# Reading a minibinder interface on tRNA-specific adenosine deaminase

The target is tRNA-specific adenosine deaminase from Alphaproteobacteria: MDGFLNFVAQQALKEAFSAGENGEIPVAAAVFIPEEKKIIAMASNRTEQDNDPTAHAEILAVREACRILKAPRLPKCDIYVTLEPCPMCATAIAFARIRRLYFGAYDVKGGAVEHGCRMFESQTNLKMPEIYGGIKENDAALLLKNFFQNLRTAEK

The starting design is a 66-residue minibinder: MSNFKLDQLSTDQLDYGLSALMIYAQRNPGEESVREAALDVAYYEKEIGDTPVVQRAKRELAELES

Backbone model:
Amino acid sequence: MDGFLNFVAQQALKEAFSAGENGEIPVAAAVFIPEEKKIIAMASNRTEQDNDPTAHAEILAVREACRILKAPRLPKCDIYVTLEPCPMCATAIAFARIRRLYFGAYDVKGGAVEHGCRMFESQTNLKMPEIYGGIKENDAALLLKNFFQNLRTAEK
Amino acid sequence: MSNFKLDQLSTDQLDYGLSALMIYAQRNPGEESVREAALDVAYYEKEIGDTPVVQRAKRELAELES
């Protein structure tokens, strides 16, 4: 694993953990420029906080990166997401012309990259990113596992 | 104070959560992981019933225990 990608993934996992402490499903996304070793935007899930069903980490991170770079397309950017993107987010990543999609944990039920509708396999007119799943997979899975397990084990 | 509680989750969110817990246990086998998975499956079955996800998790747990 590329050393900068490892750093980006670690930062995204920290952001996802913080989201979980704030009552969100603990998912985060980071848009970065690997050639510059620079994270452009980092966001976490905000669907509950913002009462916005589209406020997924990926959407928020892509929108912020586009704002910062003043561009609607991000061909020099990669994205790391702690969880396999859903159909909405996979499409948004493609519209943004992101070069590479990395993700941590697989989402058997809601994901759209390796599971579900497999957005990048079923539609030929979408510009596909290069796709790499399982990046920091165990750490990402542990974060999700701890969040959902703590629902059982937490004292009230 | 408390930002997030189990009773605030839908059945679909609980199904997702149990799937994530079982995937973790399968990829990180060990005595404690199997014990926690067993507790998790029992807890989720109590909360959401014998759904297809719970049924699959029971089969997966049996494999981990064997």

The site centres on a helical stretch of the target, where hydrophobic Ala141, Leu142, Leu144, Phe147, Phe148 and Leu151 lie among polar Glu137, Lys145, Gln149 and Arg152. Target loops add Gly23 to Ile25, Leu83, and Ala105 to Lys109. The binder meets this surface with its N-terminal loop and first two helices.

All structures and effects here are computed rather than measured, with each outcome resting on how a model rates its predicted interface. Every variant is made from, and compared with, the best design so far, called the baseline.

## The helical face and its neighbouring loops

The first variant combines F4S and D40Q. Phe4, in the binder's N-terminal loop, rests against target Phe147, while Asp40 in helix 2 hydrogen-bonds to target Gln149 and forms a salt bridge with Arg152. Predicted affinity falls sharply, and the binder cannot be placed reliably. Losing either the ring or the charge could be responsible, and the starting design remains the baseline.

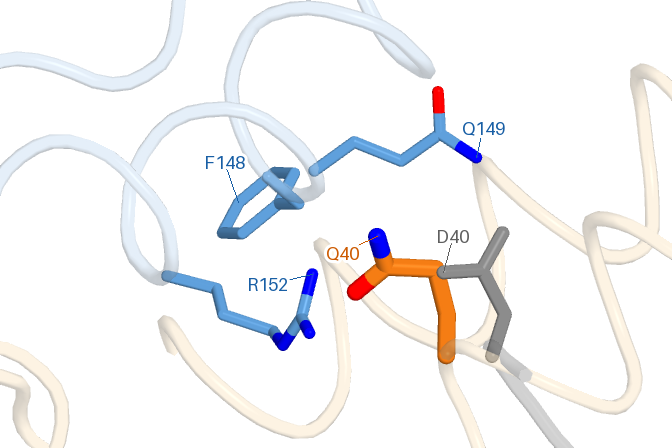
D40Q is shown with target Phe148, Gln149 and Arg152, with the old side chain gray, the new one orange and target residues blue. These views use one predicted model apiece and draw its polar contacts as dashes; some don't hold up in repeat predictions, and the text doesn't count them.

I23Q changes a helix 1 isoleucine that only grazes target Val108. Predicted affinity rises greatly, and the mutation joins the baseline. Gln23 lies against Val108 and hydrogen-bonds to the backbone of target Tyr106 and Val108. An amide probably suits this loop because it can satisfy exposed backbone groups, which a hydrocarbon cannot. Elsewhere, binder Gln13 gains a hydrogen bond to the backbone of target Gly23, and binder Glu60 a salt bridge with target Lys109.

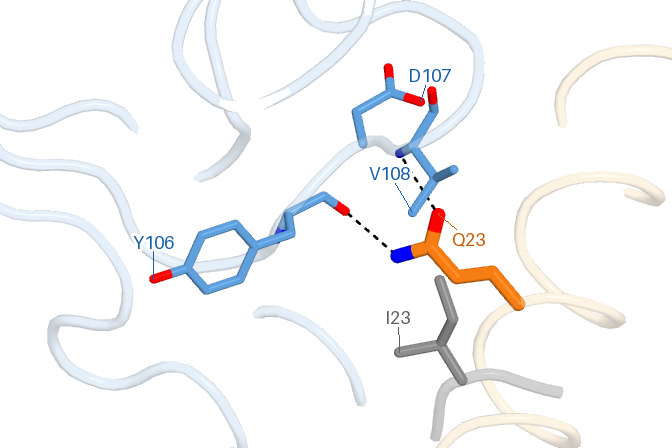
I23Q is shown beside target Tyr106, Asp107 and Val108.

Y24K and Y43L replace two binder tyrosines. Tyr24 in helix 1 covers target Ala141, Leu142 and Lys145, while Tyr43 in helix 2 contacts target Leu151 and Arg152 and hydrogen-bonds to the Leu151 backbone. The result is a steep fall in predicted affinity, with no dependable model of the complex. Broad rings may cover the helix better than these replacements, though the two effects cannot be separated.

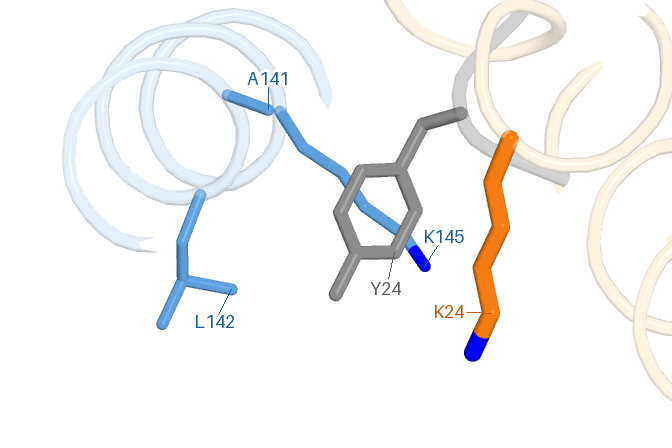
Y24K is shown with target Ala141, Leu142 and Lys145.

Y24F removes the hydroxyl from that same Tyr24, and D40E lengthens the acid that engages target Gln149 and Arg152. Predicted affinity falls far below the baseline, and the binder's placement becomes uncertain. Even conservative mutations can be costly: the hydroxyl may matter, or an extra methylene may carry the carboxylate out of position.

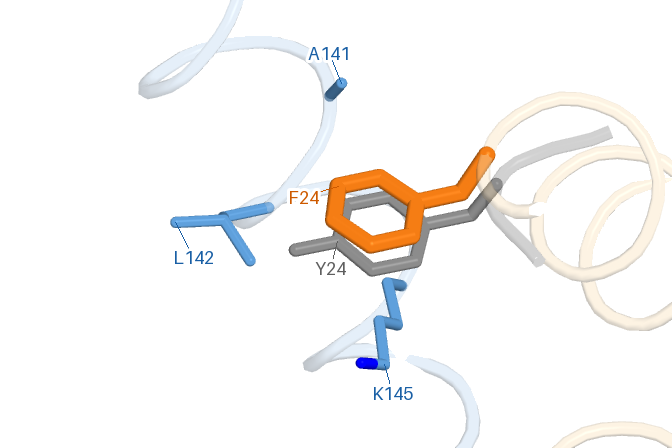
Y24F appears against target Ala141, Leu142 and Lys145.

## Around target Phe148

The next variant pairs L9I with G17V. The binder's loop residue Leu9 touches target Phe147 and Leu151, and Gly17 in helix 1 just reaches target Phe148. Predicted affinity drops heavily, and no convincing arrangement of the chains emerges. Valine may need room that glycine leaves free, or isoleucine's branching near the backbone may fit the loop poorly.

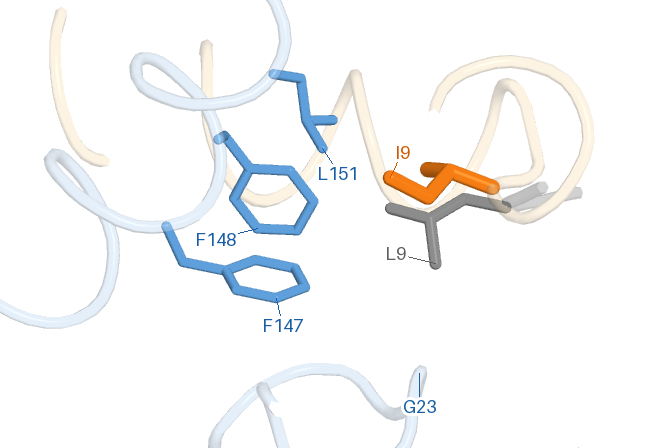
L9I is overlaid on the baseline pose, with target Gly23, Phe147, Phe148 and Leu151.

L21H alters a helix 1 leucine nestled among target Lys145, Phe148 and Gln149. This single mutation brings a large fall in predicted affinity and leaves the complex unresolved. Leucine probably suits the nonpolar surface formed by the phenyl ring and the carbon stems of its neighbours, whereas histidine would bury polar nitrogens there.

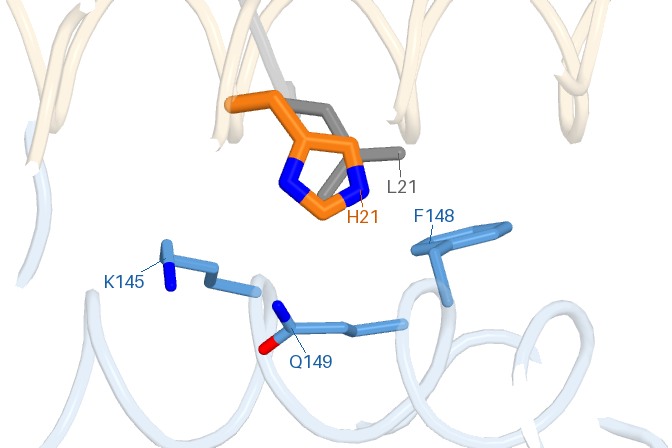
L21H is shown among target Lys145, Phe148 and Gln149.

Y16W enlarges a helix 1 ring that contacts target Ile25 and Phe148, while L21N puts an amide at the Leu21 contact. Again predicted affinity falls steeply, without a trustworthy pose. Asparagine may share histidine's polarity problem, although the bulk of tryptophan could also contribute.

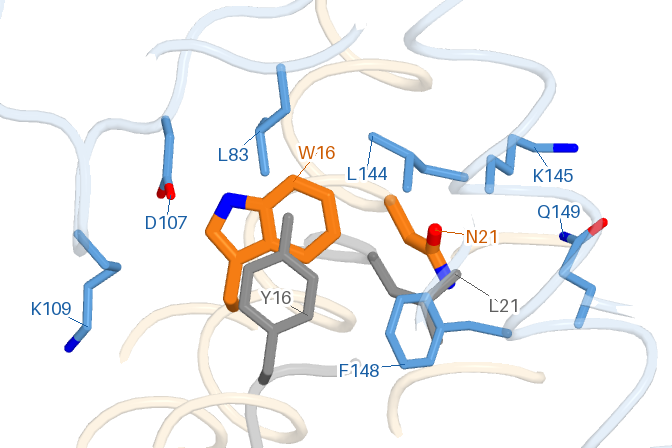
Y16W and L21N appear with target Leu83, Asp107, Lys109, Leu144, Lys145, Phe148 and Gln149.

D7S changes a binder loop residue with no persistent target contact, and G17Y adds a ring where glycine skims target Phe148. The pair lowers predicted affinity greatly, and the model cannot settle on a placement. Both variants that enlarge Gly17 fare badly, which suggests crowding, but each carries another mutation.

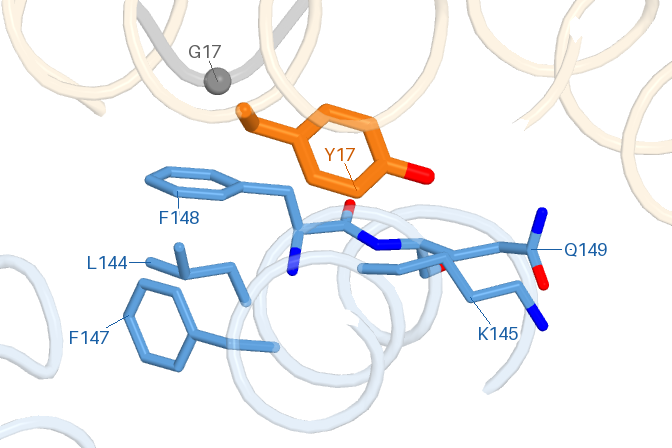
G17Y is overlaid on the baseline pose, with target Leu144, Lys145, Phe147, Phe148 and Gln149.

Y16R and L21A revisit the two helix 1 side chains that lean on target Phe148, charging one and shortening the other. Predicted affinity falls by a wide margin. There is no reliable structure to inspect, but either change could plausibly strip hydrophobic cover from this patch.

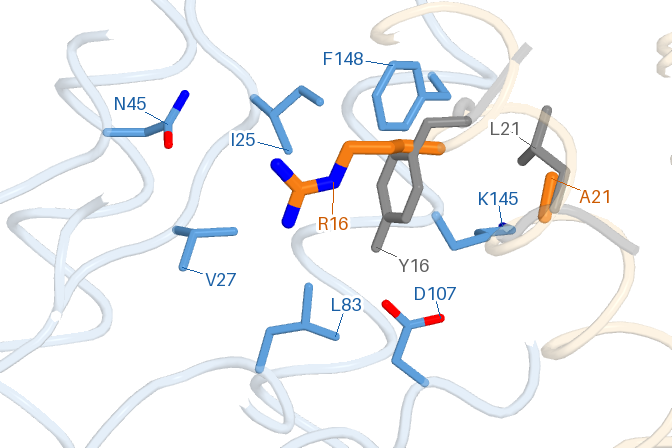
Y16R and L21A are overlaid on the baseline pose, with target Ile25, Val27, Asn45, Leu83, Asp107, Lys145 and Phe148.

## The rim and the binder's N-terminal loop

E36Y replaces a helix 2 glutamate that forms a salt bridge with target Arg152. A large fall in predicted affinity follows. Tyr36 settles against target Gln149 instead, and binder Arg56 loses its contact with target Lys109. The new packing seems a poor exchange for a negative charge beside the arginine.

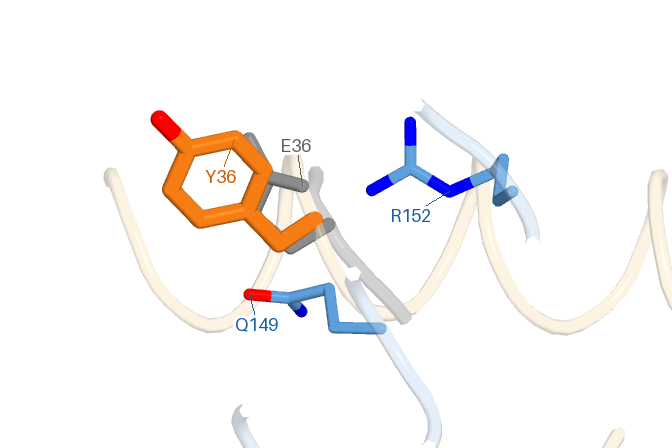
E36Y is shown with target Gln149 and Arg152.

F4L trims the binder's Phe4, which in this baseline lies against target Gly23. Predicted affinity is essentially unchanged, and the mutation is not kept. Leu4 only brushes target Gly20 and Glu21, suggesting that the ring contributes little. By inference, D40Q becomes the likelier cause of the fall in the first variant.

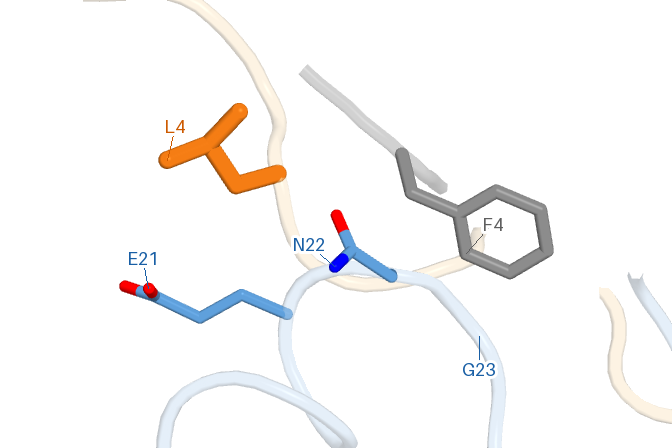
F4L appears near target Glu21, Asn22 and Gly23.

F4T changes the same loop residue, together with L14I in helix 1, where leucine lightly touches target Leu151. Predicted affinity holds about level, and the baseline stays. Neither new side chain keeps a steady target contact. Also lost are binder Leu9's contact with target Leu151, binder Tyr44's hydrogen bond to the target Phe148 backbone, and binder Glu60's salt bridge with target Lys109. The contacts do not explain why these losses cost so little.

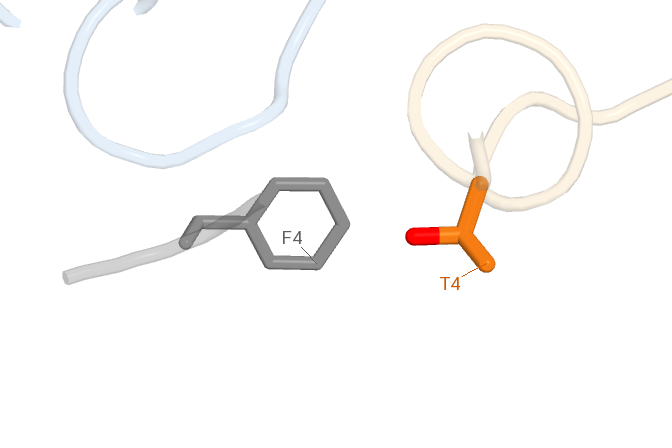
F4T is shown with the baseline binder laid onto the new pose and no target residue near enough to draw.

F4L now comes with Y24E, replacing the rings that meet target Gly23 and the Ala141, Leu142 and Lys145 patch, respectively. Predicted affinity falls. Leu4 reaches target Phe147, while Glu24 retains only Lys145. Binder Arg27 gains a hydrogen bond to target Asn138, and binder Ser19 loses contact with target Lys109. Since F4L alone is neutral, Y24E is the likely cause, perhaps because it uncovers the hydrophobic part of the patch.

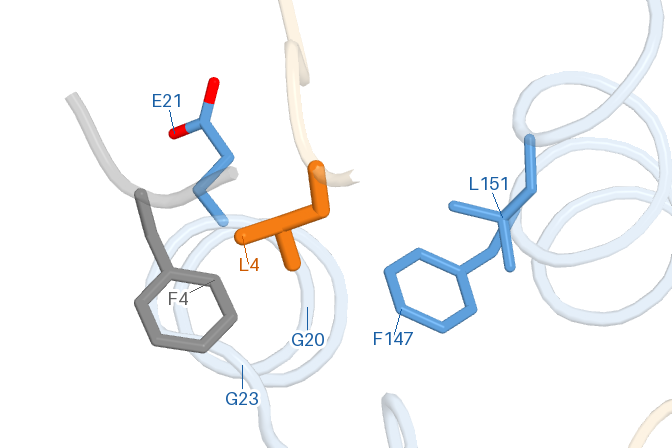
F4L is shown with the baseline binder laid onto the new pose, beside target Gly20, Glu21, Gly23, Phe147 and Leu151.

## Along the contact faces of helices 1 and 2

D7P places proline at a binder loop position lacking steady contacts, and Y16F removes the hydroxyl from the ring touching target Ile25 and Phe148. Predicted affinity rises, and both mutations enter the baseline. Phe16 keeps those partners and adds target Leu83 and Leu144. Pro7 meets target Gly23 as binder Phe4 leaves it, and binder Leu6 gains contact with target Glu155. A wholly nonpolar ring may suit the hydrophobic pocket, and proline may steady the loop, but neither effect is isolated.

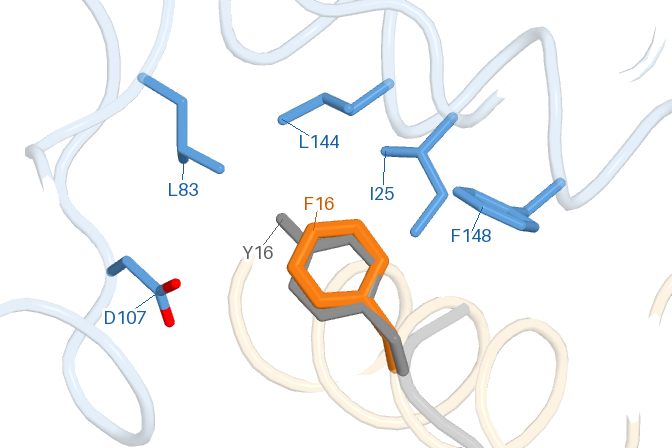
Y16F is shown with target Ile25, Leu83, Asp107, Leu144 and Phe148.

L21D puts an acid where leucine meets target Lys145, Phe148 and Gln149, and D40E extends the partner of target Gln149 and Arg152. Predicted affinity plunges, leaving no credible pose. Burying a carboxylate beside Phe148 is probably costly, in keeping with the other Leu21 replacements, though D40E also appears in an earlier steep fall.

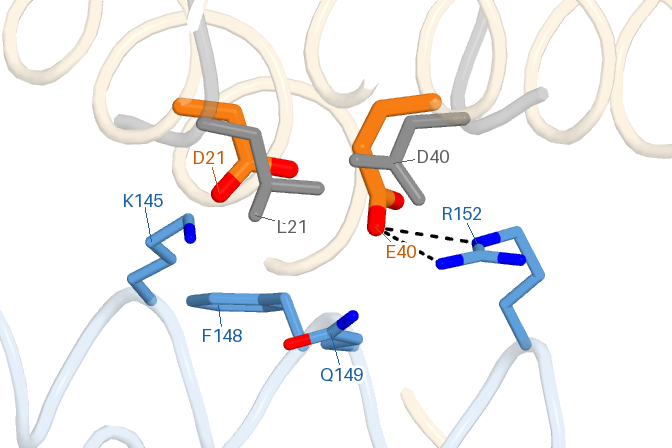
L21D and D40E appear with target Lys145, Phe148, Gln149 and Arg152.

A20F enlarges a helix 1 alanine that has no stable target contact. It comes with Y43F, where tyrosine lies on target Leu151 and Arg152 and hydrogen-bonds to Glu155 and the Leu151 backbone. Predicted affinity rises, and both are carried forward. Phe20 reaches target Ala105, Ala141, Leu144 and Lys145, while Phe43 keeps the packing without the hydrogen bonds. Binder Leu6 loses target Glu155, and binder Phe16 loses target Leu144. Filling vacant hydrophobic space at position 20 is a plausible explanation, although the credit cannot be divided between the mutations.

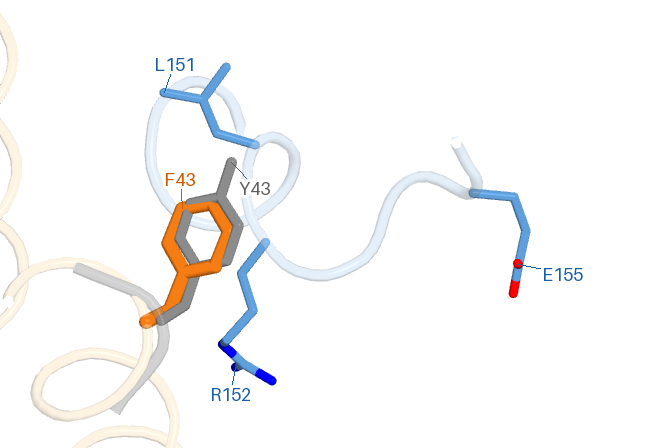
Y43F is shown beside target Leu151, Arg152 and Glu155.

## The whole interface

The best design overall carries D7P, Y16F, A20F, I23Q and Y43F, and its predicted affinity is far above that of the start, with a confidently modelled interface.

Its sequence is: MSNFKLPQLSTDQLDFGLSFLMQYAQRNPGEESVREAALDVAFYEKEIGDTPVVQRAKRELAELES

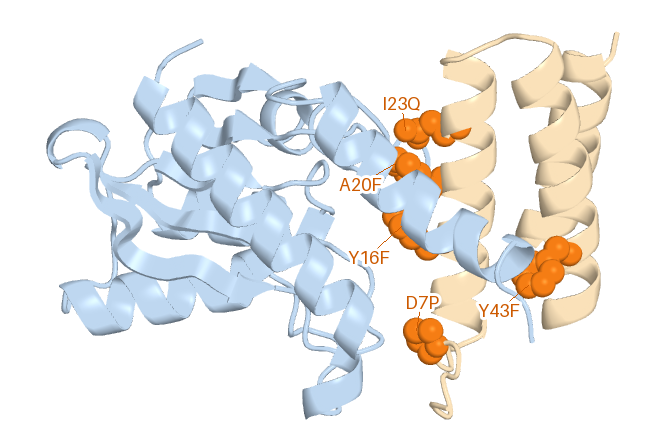
The final complex is shown with the target pale blue, the binder pale orange and side chains that differ from the start as orange spheres.

The predictions favor a hydrophobic face on binder helix 1, with Phe16 and Leu21 against target Phe148, Phe20 beside target Leu144, and Tyr24 over target Ala141 and Leu142. Binder Leu9 and an aromatic ring at position 43 extend this cover to target Leu151.

Around that core, they favor matched polar groups. Binder Gln23 and Gln13 hydrogen-bond to target loop backbones, and Gln23 is the one gain traced to a single mutation. Binder Glu36 and Asp40 pair with target Arg152, while binder Arg27, never varied, pairs with target Glu137.

The clearest things to avoid in the binder are a polar residue at position 21 and loss of the acid at 36. Paired mutations also argue, less directly, against enlarging Gly17, placing a charge at 24 or altering Asp40. Binder positions 4 and 14 appear more tolerant, accepting some substitutions with little change in predicted affinity.